The target is a thioesterase domain-containing protein from Trichosporonaceae: MATETEQRQQQDTATDSRTRTMVPAVEEDTVLLARWLRRMPFAGDTFASSCRAIEAEPLPPINAKGGRDAEGWTAVYEVTVKPEWVNGMGGLHGAAAAWIVDMFTNTSINRLATDTWNPWGPSINIEMNYYAPAMIGTRLRVETVIERMGASISTCRCLISDATTGRRVAGGMHTTMRPAGRKHNPNILLLPERKKPFAKL

The starting binder is a 117-residue nanobody: DVQLVESGGGVVQPGGSLRLSCVASGYNPSSSSVGWYRQAPGKEREKVAHISFFGSAFYADSAKGRFTISRDESKNTVYLQMNSLRPEDTAAYYCRARDSAKSADYWGQGTLVTVSS

Computed backbone of the complex, before any changes:
């Protein structure tokens, strides 16, 4: 039983599938991505203003247990480095790179959710490696690959590279754990827009 | 200027084994993934296996337990070891590399595998 996003991606695959292994994103994918990022009071607006969904593999079918066999699933996004994301030397701040890994891996995990299965939850580990600077205006290619998606633990890896040159900028691994309990987590990509995040202090 | 050349295809009986090779030249070591796809006549091309940018191998359900993808960096070569072959594995097999900068696929010309009595 496909979700709305799953149906769109399957339709795109059917129309363009002879030599293409990735389904190009449609405008709605970027809209949902930006909406999700804007929900984050910490830096969400600035990252949402620059983000694009680029492409992803077709969604794996829903299995007999109501989840997906999603290991290896790959999705690609893009952001362009803005002045407010840089360190004192004018290159992408390490914390901004970590933010990108955190949010875009969560995006990929939640794209795979079904009505009865979403292993997403709070972060229990984020590991980062830093390879090269990326200056203001650099288009960053953000590739995610699901390493593991079990009943309550998800691990997703992320590579940030310069979209023009292919040079690796940073990479990370994000492990999340769904809290103990009986409720599945809501799919964060489908939540309505948040009116005001917080009252003034 | 990435070139991929597959070899190792052939005709084999059900239950047999083949090892496919893909030799790359011009390949950027920072490319995000390499893999094997196949296409049977009249069907869409489908992934069989790939090695991700962090070096882990992933397999389609139809390949799990029977096929093994590996890479020999000293020879710039990717292998697909295919065991317990079945008639439904009959297809042209293509090596694929993905350039991390261009979101573009590079493909070899393919090598034919036929599994029949």
């Amino acid at each position: 039983m496909a979700t709305e996003t799953e149906q769109r991606q399957q339709q795109d695959t059917a129309t363009d599938s002879r030599t293409r292994t990735m389904v190009p994103a449609v405008e709605e994918d970027t809209v949902l991505l930006a909406r999700w990022l804007r929900r984050m009071p910490f830096a969400g607006d600035t990252f949402a203003s620059s983000c694009r969904a680029i492409e992803a593999e077709p969604l794996p079918p829903i299995n007999a247990k109501g989840g997906r066999d999603a290991e290896g699933w790959t999705a690609v996004y893009e952001v362009t480095v803005k002045p407010e994301w840089v360190n004192g030397m004018g290159g992408l701040h390490g914390a901004a790179a970590a933010w990108i890994v955190d949010m875009f891996t969560n995006t990929s995990i939640n794209r795979l959710a079904t009505d009865t299965w979403n292993p997403w939850g709070p972060s229990i580990n984020i590991e980062m490696n830093y390879y090269a600077p990326a200056m203001i205006g650099t288009r960053l290619r953000v590739e995610t690959v699901i390493e593991r998606m079990g009943a309550s633990i998800s691990t997703c890896r992320c590579l940030i590279s310069d979209a023009t040159t292919g040079r690796r900028v940073a990479g990370g691994m994000h492990t999340t754990m769904r809290p103990a309990g009986r409720k599945h987590n809501p799919n964060i990509l489908l939540l309505p827009e948040r009116k005001k995040p917080f009252a003034k202090l | 200027d990435v070139q991929l050349v597959e070899s190792g295809g052939g005709v084999v009986q059900p239950g047999g084994s083949l090892r496919l090779s893909c030799v790359a030249s011009g390949y950027n070591p920072s490319s995000s993934s390499v893999g094997w796809y196949r296409q049977a006549p009249g069907k869409e091309r489908e992934k069989v296996a790939h090695i991700s940018f962090f070096g882990s191998a992933f397999y389609a359900d139809s390949a799990k337990g029977r096929f093994t993808i590996s890479r020999d960096e000293s020879k710039n070569t990717v292998y697909l070891q295919m065991n317990s072959l079945r008639p439904e594995d009959t297809a042209a097999y293509y090596c694929r590399a993905r350039d991390s900068a261009k979101s573009a696929d590079y493909w070899g010309q393919g090598t034919l595998v036929t599994v029949s009595s």

The site spans strands carrying the target's E55, R141, E143, V145, E147, R157 and L159, along with loops around T21, G72 and R168. The nanobody starts with its aromatic CDR2 residues against the V145 area, while polar CDR3 residues reach T21, E55 and R141.

Numbering is sequential along each chain, with no antibody scheme applied. All structures are computed, and every binding outcome is a prediction from a modelled interface score, not a measurement. Each variant is built on the best design so far, the incumbent, and compared with it.

What does S32R do in CDR1? Predicted affinity is essentially unchanged, so the starting design stays. The serine has no steady contact, whereas arginine rests against the target's L159 and hydrogen bonds to the G166 backbone as the pose shifts. It also brings positive charge near the target's R168, which may cancel those gains.

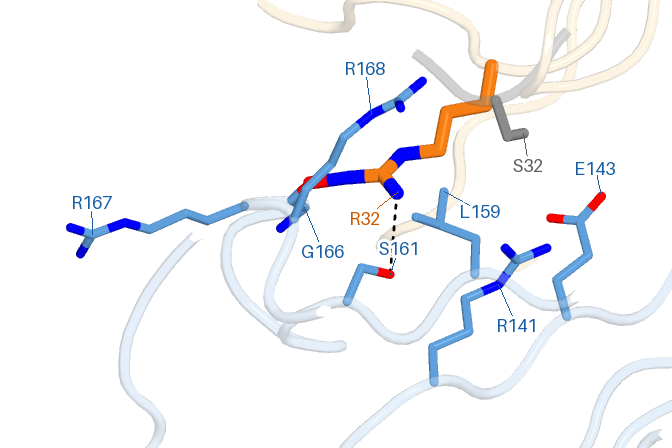
S32R is shown near the target's L159, G166 and R168, with the old side chain gray, the new one orange and target residues blue. Only one of the repeated predictions is pictured each time, with dashes for its possible hydrogen bonds; a bond that most other predictions lack is treated as absent in the text.

How does the pair F58R and S100W fare? It is predicted to impair binding severely and is dropped. In the incumbent, F58 of CDR2 lies across the target's E71, G72, V145 and E147, and S100 of CDR3 makes a backbone hydrogen bond to R141. The variant has no reliable pose, so lost aromatic packing and crowding by tryptophan are only possible explanations.

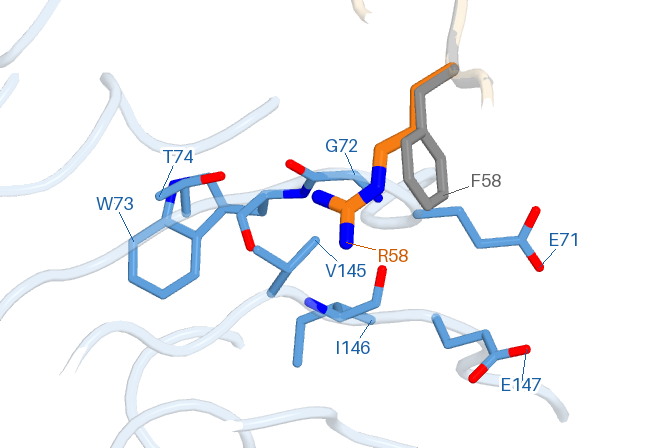
F58R is overlaid on the earlier pose beside the target's E71, G72, V145 and E147.

What about S31I with S100T? Predicted affinity increases, and this variant becomes the incumbent. In CDR1, S31 only grazes the target's R168, and isoleucine finds no steady partner. Threonine keeps the backbone hydrogen bond to the target's R141. These contacts do not explain the gain, and neither mutation can take the credit alone.

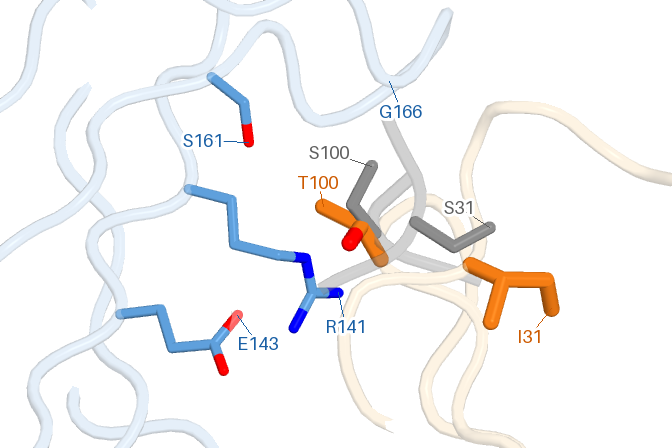
S31I and S100T appear with the target's R141, E143, S161 and G166.

What happens with S30Q and F54R? The variant is far inferior by the score and is set aside. Beforehand, the binder's S30 touches the target's G166 and F54 leans on R157; afterwards, the nanobody cannot be placed with confidence. An aromatic ring can lie comfortably along an arginine, while another arginine may be repelled, though S30Q could also contribute.

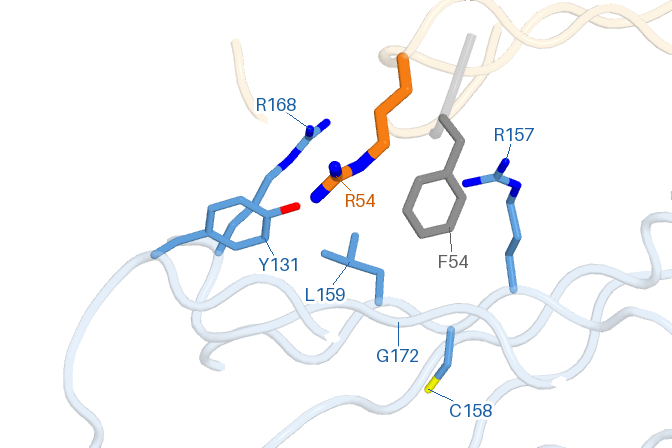
F54R is laid onto the earlier pose near the target's R157, C158 and L159.

How do two CDR3 tyrosines, R98Y and T100Y, affect the design? Predicted affinity decreases sharply, and the incumbent stands. R98 normally packs against the target's M22 and forms a salt bridge with E55, while T100 makes the backbone bond to R141. No dependable pose emerges for the variant. Neutral tyrosine cannot replace the salt bridge, which is one plausible cost.

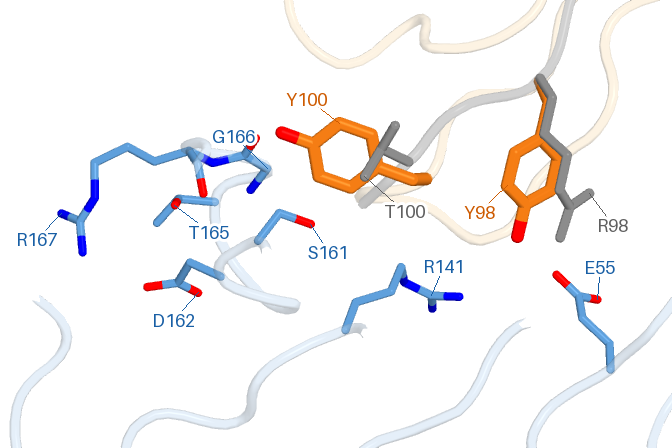
R98Y and T100Y are superimposed on the earlier pose with the target's E55, R141 and S161.

What does A101V change? This CDR3 mutation is predicted to improve binding and is carried forward. Alanine only brushes the target's R141 and the loop from A163 to G166, whereas valine packs against A163. Its extra methyl groups probably fill space that alanine leaves open. Elsewhere, the binder's D105 gains packing against the target's T21.

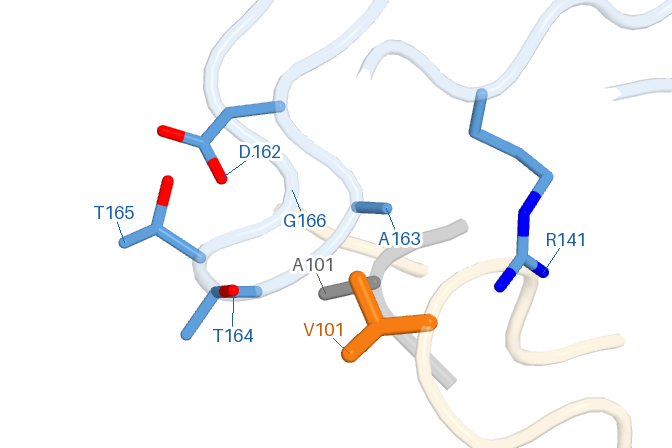
A101V is shown by the target's R141, A163 and G166, with the old binder laid onto the new pose.

Where do P29E and R96K lead? The variant is superior by the score and takes over as incumbent. In CDR1, proline scarcely reaches the target's T165 and G166, but glutamate packs against R167 and makes backbone hydrogen bonds with R168. In CDR3, lysine preserves arginine's packing and hydrogen bonding with the target's T21.

The binder's I31 also gains a backbone bond to R168 and S56 bonds to the target's E147, while F53 loses touch with E143. Replacing proline frees a backbone amide, and glutamate suits an arginine-bearing loop, so P29E is the likelier contributor, although no variant isolates it.

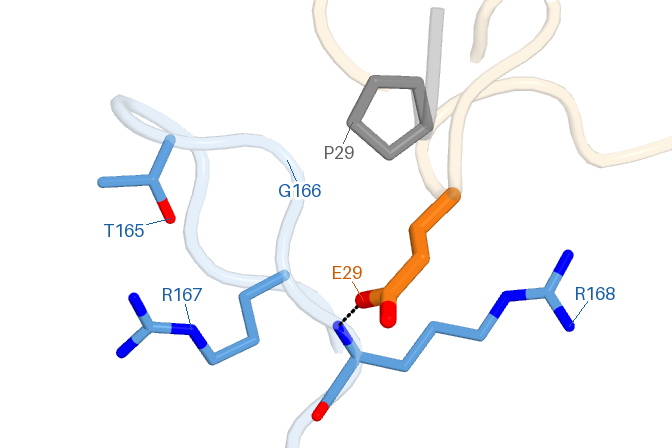
P29E is drawn alongside the target's T165, G166, R167 and R168.

What comes of combining H50L and D105K? Predicted affinity decreases steeply, so neither is kept. H50 of CDR2 sits against the target's G72, while D105 of CDR3 packs against T21 and hydrogen bonds to its backbone and side chain. The variant has no trustworthy pose. Lysine cannot accept hydrogen bonds as aspartate does, which may matter alongside the loss of histidine.

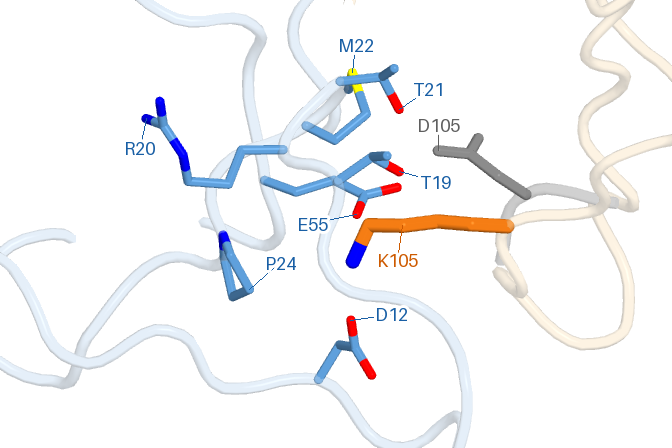
D105K appears beside the target's T19, R20, T21 and M22.

How does the aromatic swap F54W turn out? It is predicted to impair binding, and phenylalanine stays. F54 contacts the target's V145, E147 and R157. Tryptophan retains R157 and reaches G171 but gives up V145 and E147, suggesting that the larger ring fits this strand surface less well.

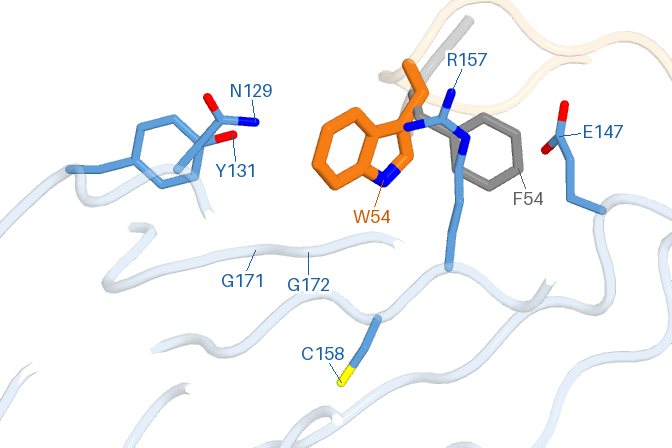
F54W is shown among the target's E147, R157 and G171.

What is the effect of Y27K with S52N? This variant is far inferior by the score and is discarded. Neither Y27 in CDR1 nor S52 in CDR2 has a steady target contact, yet the variant lacks a convincing pose. The contacts offer no explanation, though these residues might help shape their loops.

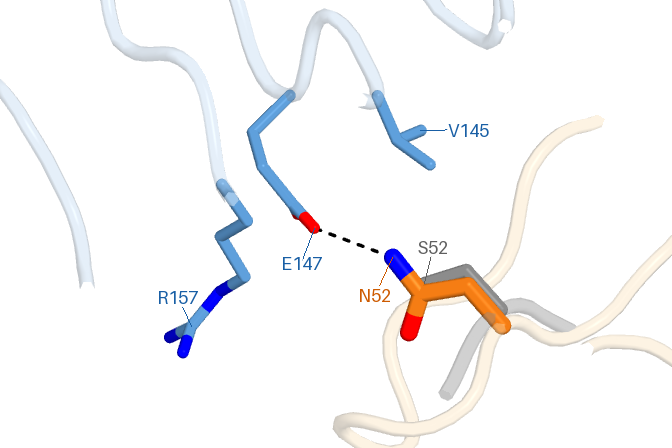
S52N is pictured with the target's V145, E147 and R157.

What if R98K is paired with S103H? Together they are predicted to impair binding greatly, and the incumbent remains. R98 contacts the target's M22 and pairs with E55, while nearby S103 hydrogen bonds to E55 and R141. The variant cannot be positioned reliably. Lysine keeps the charge, so the problem may be its shorter reach and different bonding geometry, histidine's bulk, or both.

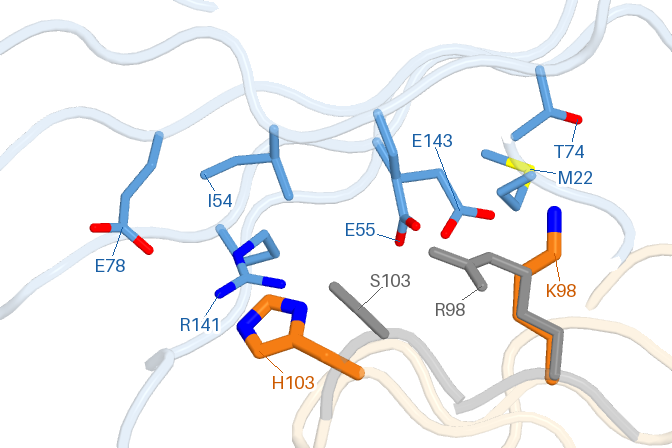
R98K and S103H are overlaid on the earlier pose near the target's M22, E55 and R141.

How do F58T and D105R perform together? Predicted affinity decreases markedly, and both are left behind. Threonine removes the ring covering the target's E71, G72, V145 and E147, while arginine replaces the carboxylate that bonds to T21. With no credible pose and separate patches altered, either mutation could be responsible.

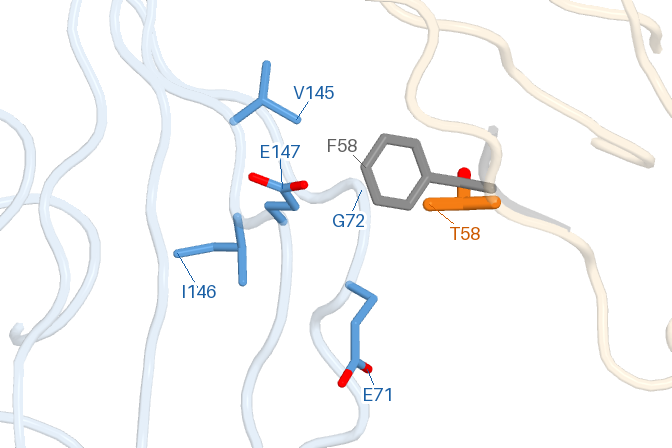
F58T is placed on the earlier pose beside the target's E71, G72, V145 and E147.

What does R98H do on its own? It is far inferior by the score, so arginine is retained. Histidine still contacts the target's M22, but the salt bridge with E55 becomes a hydrogen bond. The binder's E29 and I31 also lose their backbone bonds with the target's R168, although F53 regains E143. Together with the tyrosine and lysine variants, this suggests that arginine's combination of charge and reach helps seat the whole nanobody.

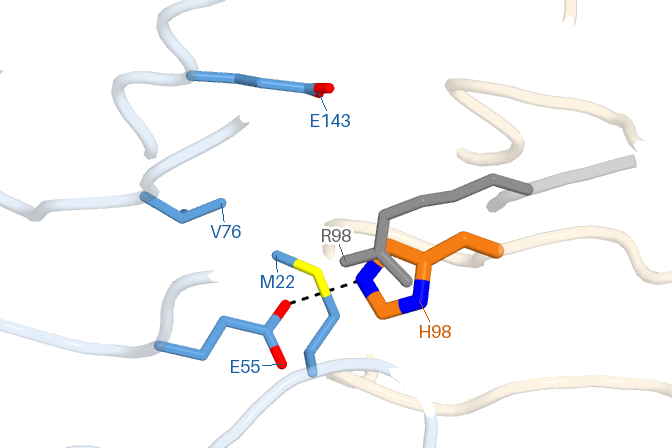
R98H is shown with the target's M22, E55, V76 and E143.

And what about histidine two positions along, T100H? The variant is about level by the score, and threonine stays. Histidine keeps the backbone bond to the target's R141, trades a hydrogen bond with E143 for one with S161, and packs against R141, E143 and L159. The exchange appears to balance out. It also cautions against blaming size at position 100 alone for the earlier tryptophan and tyrosine results.

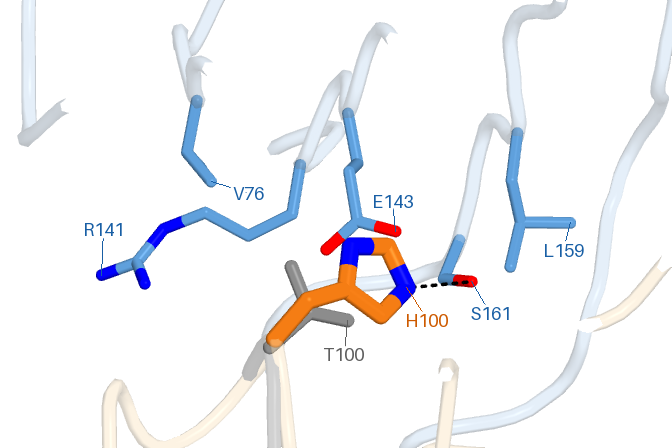
T100H appears among the target's R141, E143, L159 and S161.

How does the design respond to the amides S103N and D105Q? They are predicted to impair binding strongly and are not adopted. Asparagine touches the target's E55 but loses serine's hydrogen bonds to E55 and R141. Glutamine merely skims the target's T19, R20 and T21, giving up aspartate's bonds to T21.

Farther away, the binder's R98 now sits near the like charge of the target's R141, and CDR1 loses its backbone bonds with R168. New packing by the binder's S52 on V145 and F53 on E143 apparently cannot compensate for the disrupted polar network.

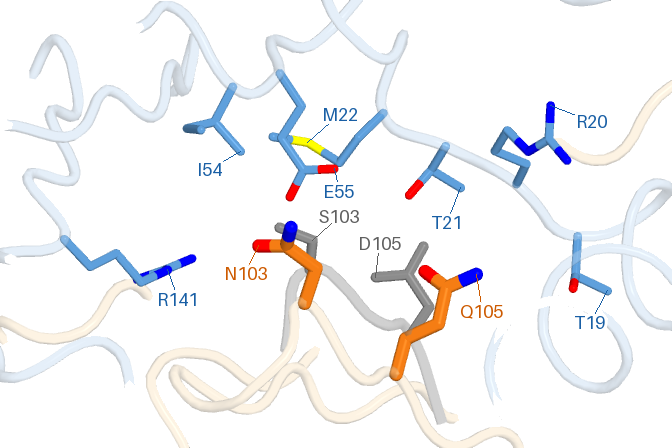
S103N and D105Q are drawn with the target's T19, T21, E55 and R141.

What follows from I31F and D105A? Predicted affinity decreases drastically, and the incumbent holds. I31 had a backbone bond to the target's R168, and D105 engaged T21; the variant yields no reliable pose. Alanine cannot supply aspartate's side-chain hydrogen bonds, a loss consistent with the other D105 variants, but phenylalanine may also disturb CDR1.

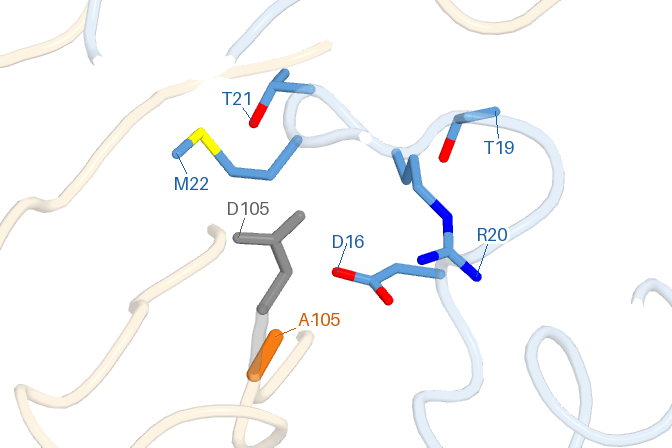
D105A is shown next to the target's T19, R20, T21 and M22.

The best design overall carries P29E, S31I, R96K, S100T and A101V, and is far superior to the start by the score, with a confidently modelled interface: DVQLVESGGGVVQPGGSLRLSCVASGYNESISSVGWYRQAPGKEREKVAHISFFGSAFYADSAKGRFTISRDESKNTVYLQMNSLRPEDTAAYYCKARDTVKSADYWGQGTLVTVSS

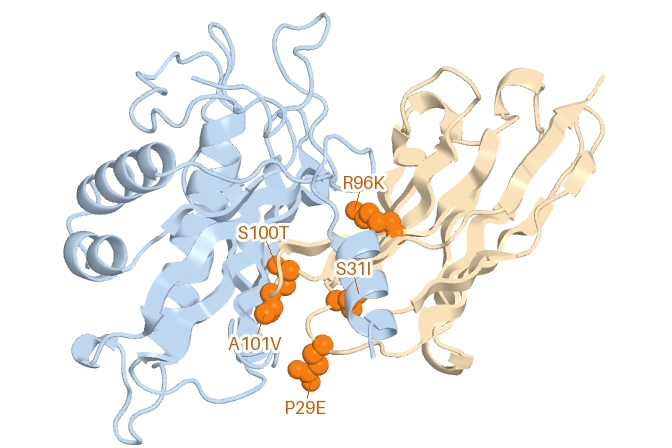
The final complex shows the target in pale blue and the binder in pale orange, with side chains that differ from the start as orange spheres.

The predictions favor a binder with a closely matched polar CDR3. Arginine at 98 pairs with the target's E55, a small serine at 103 bonds to E55 and R141, and aspartate at 105 holds T21, joined by the binder's K96, Y37 and W107. The case for R98 is the most direct, since S103 and D105 change only alongside other mutations. Position 100 accepts threonine or histidine, and a compact hydrophobic valine suits 101, against the target's A163.

In CDR2, the modelled interface rests on F53, F54 and F58 covering the target's strands around V145 and R157, with phenylalanine preferred over tryptophan at 54. In CDR1, the favored arrangement lets E29 and I31 form backbone hydrogen bonds with the target's R168. The predictions argue against trading the CDR2 rings for charged or small polar side chains, replacing R98, or giving up the hydrogen bonds of S103 and D105, even for a chemically similar residue.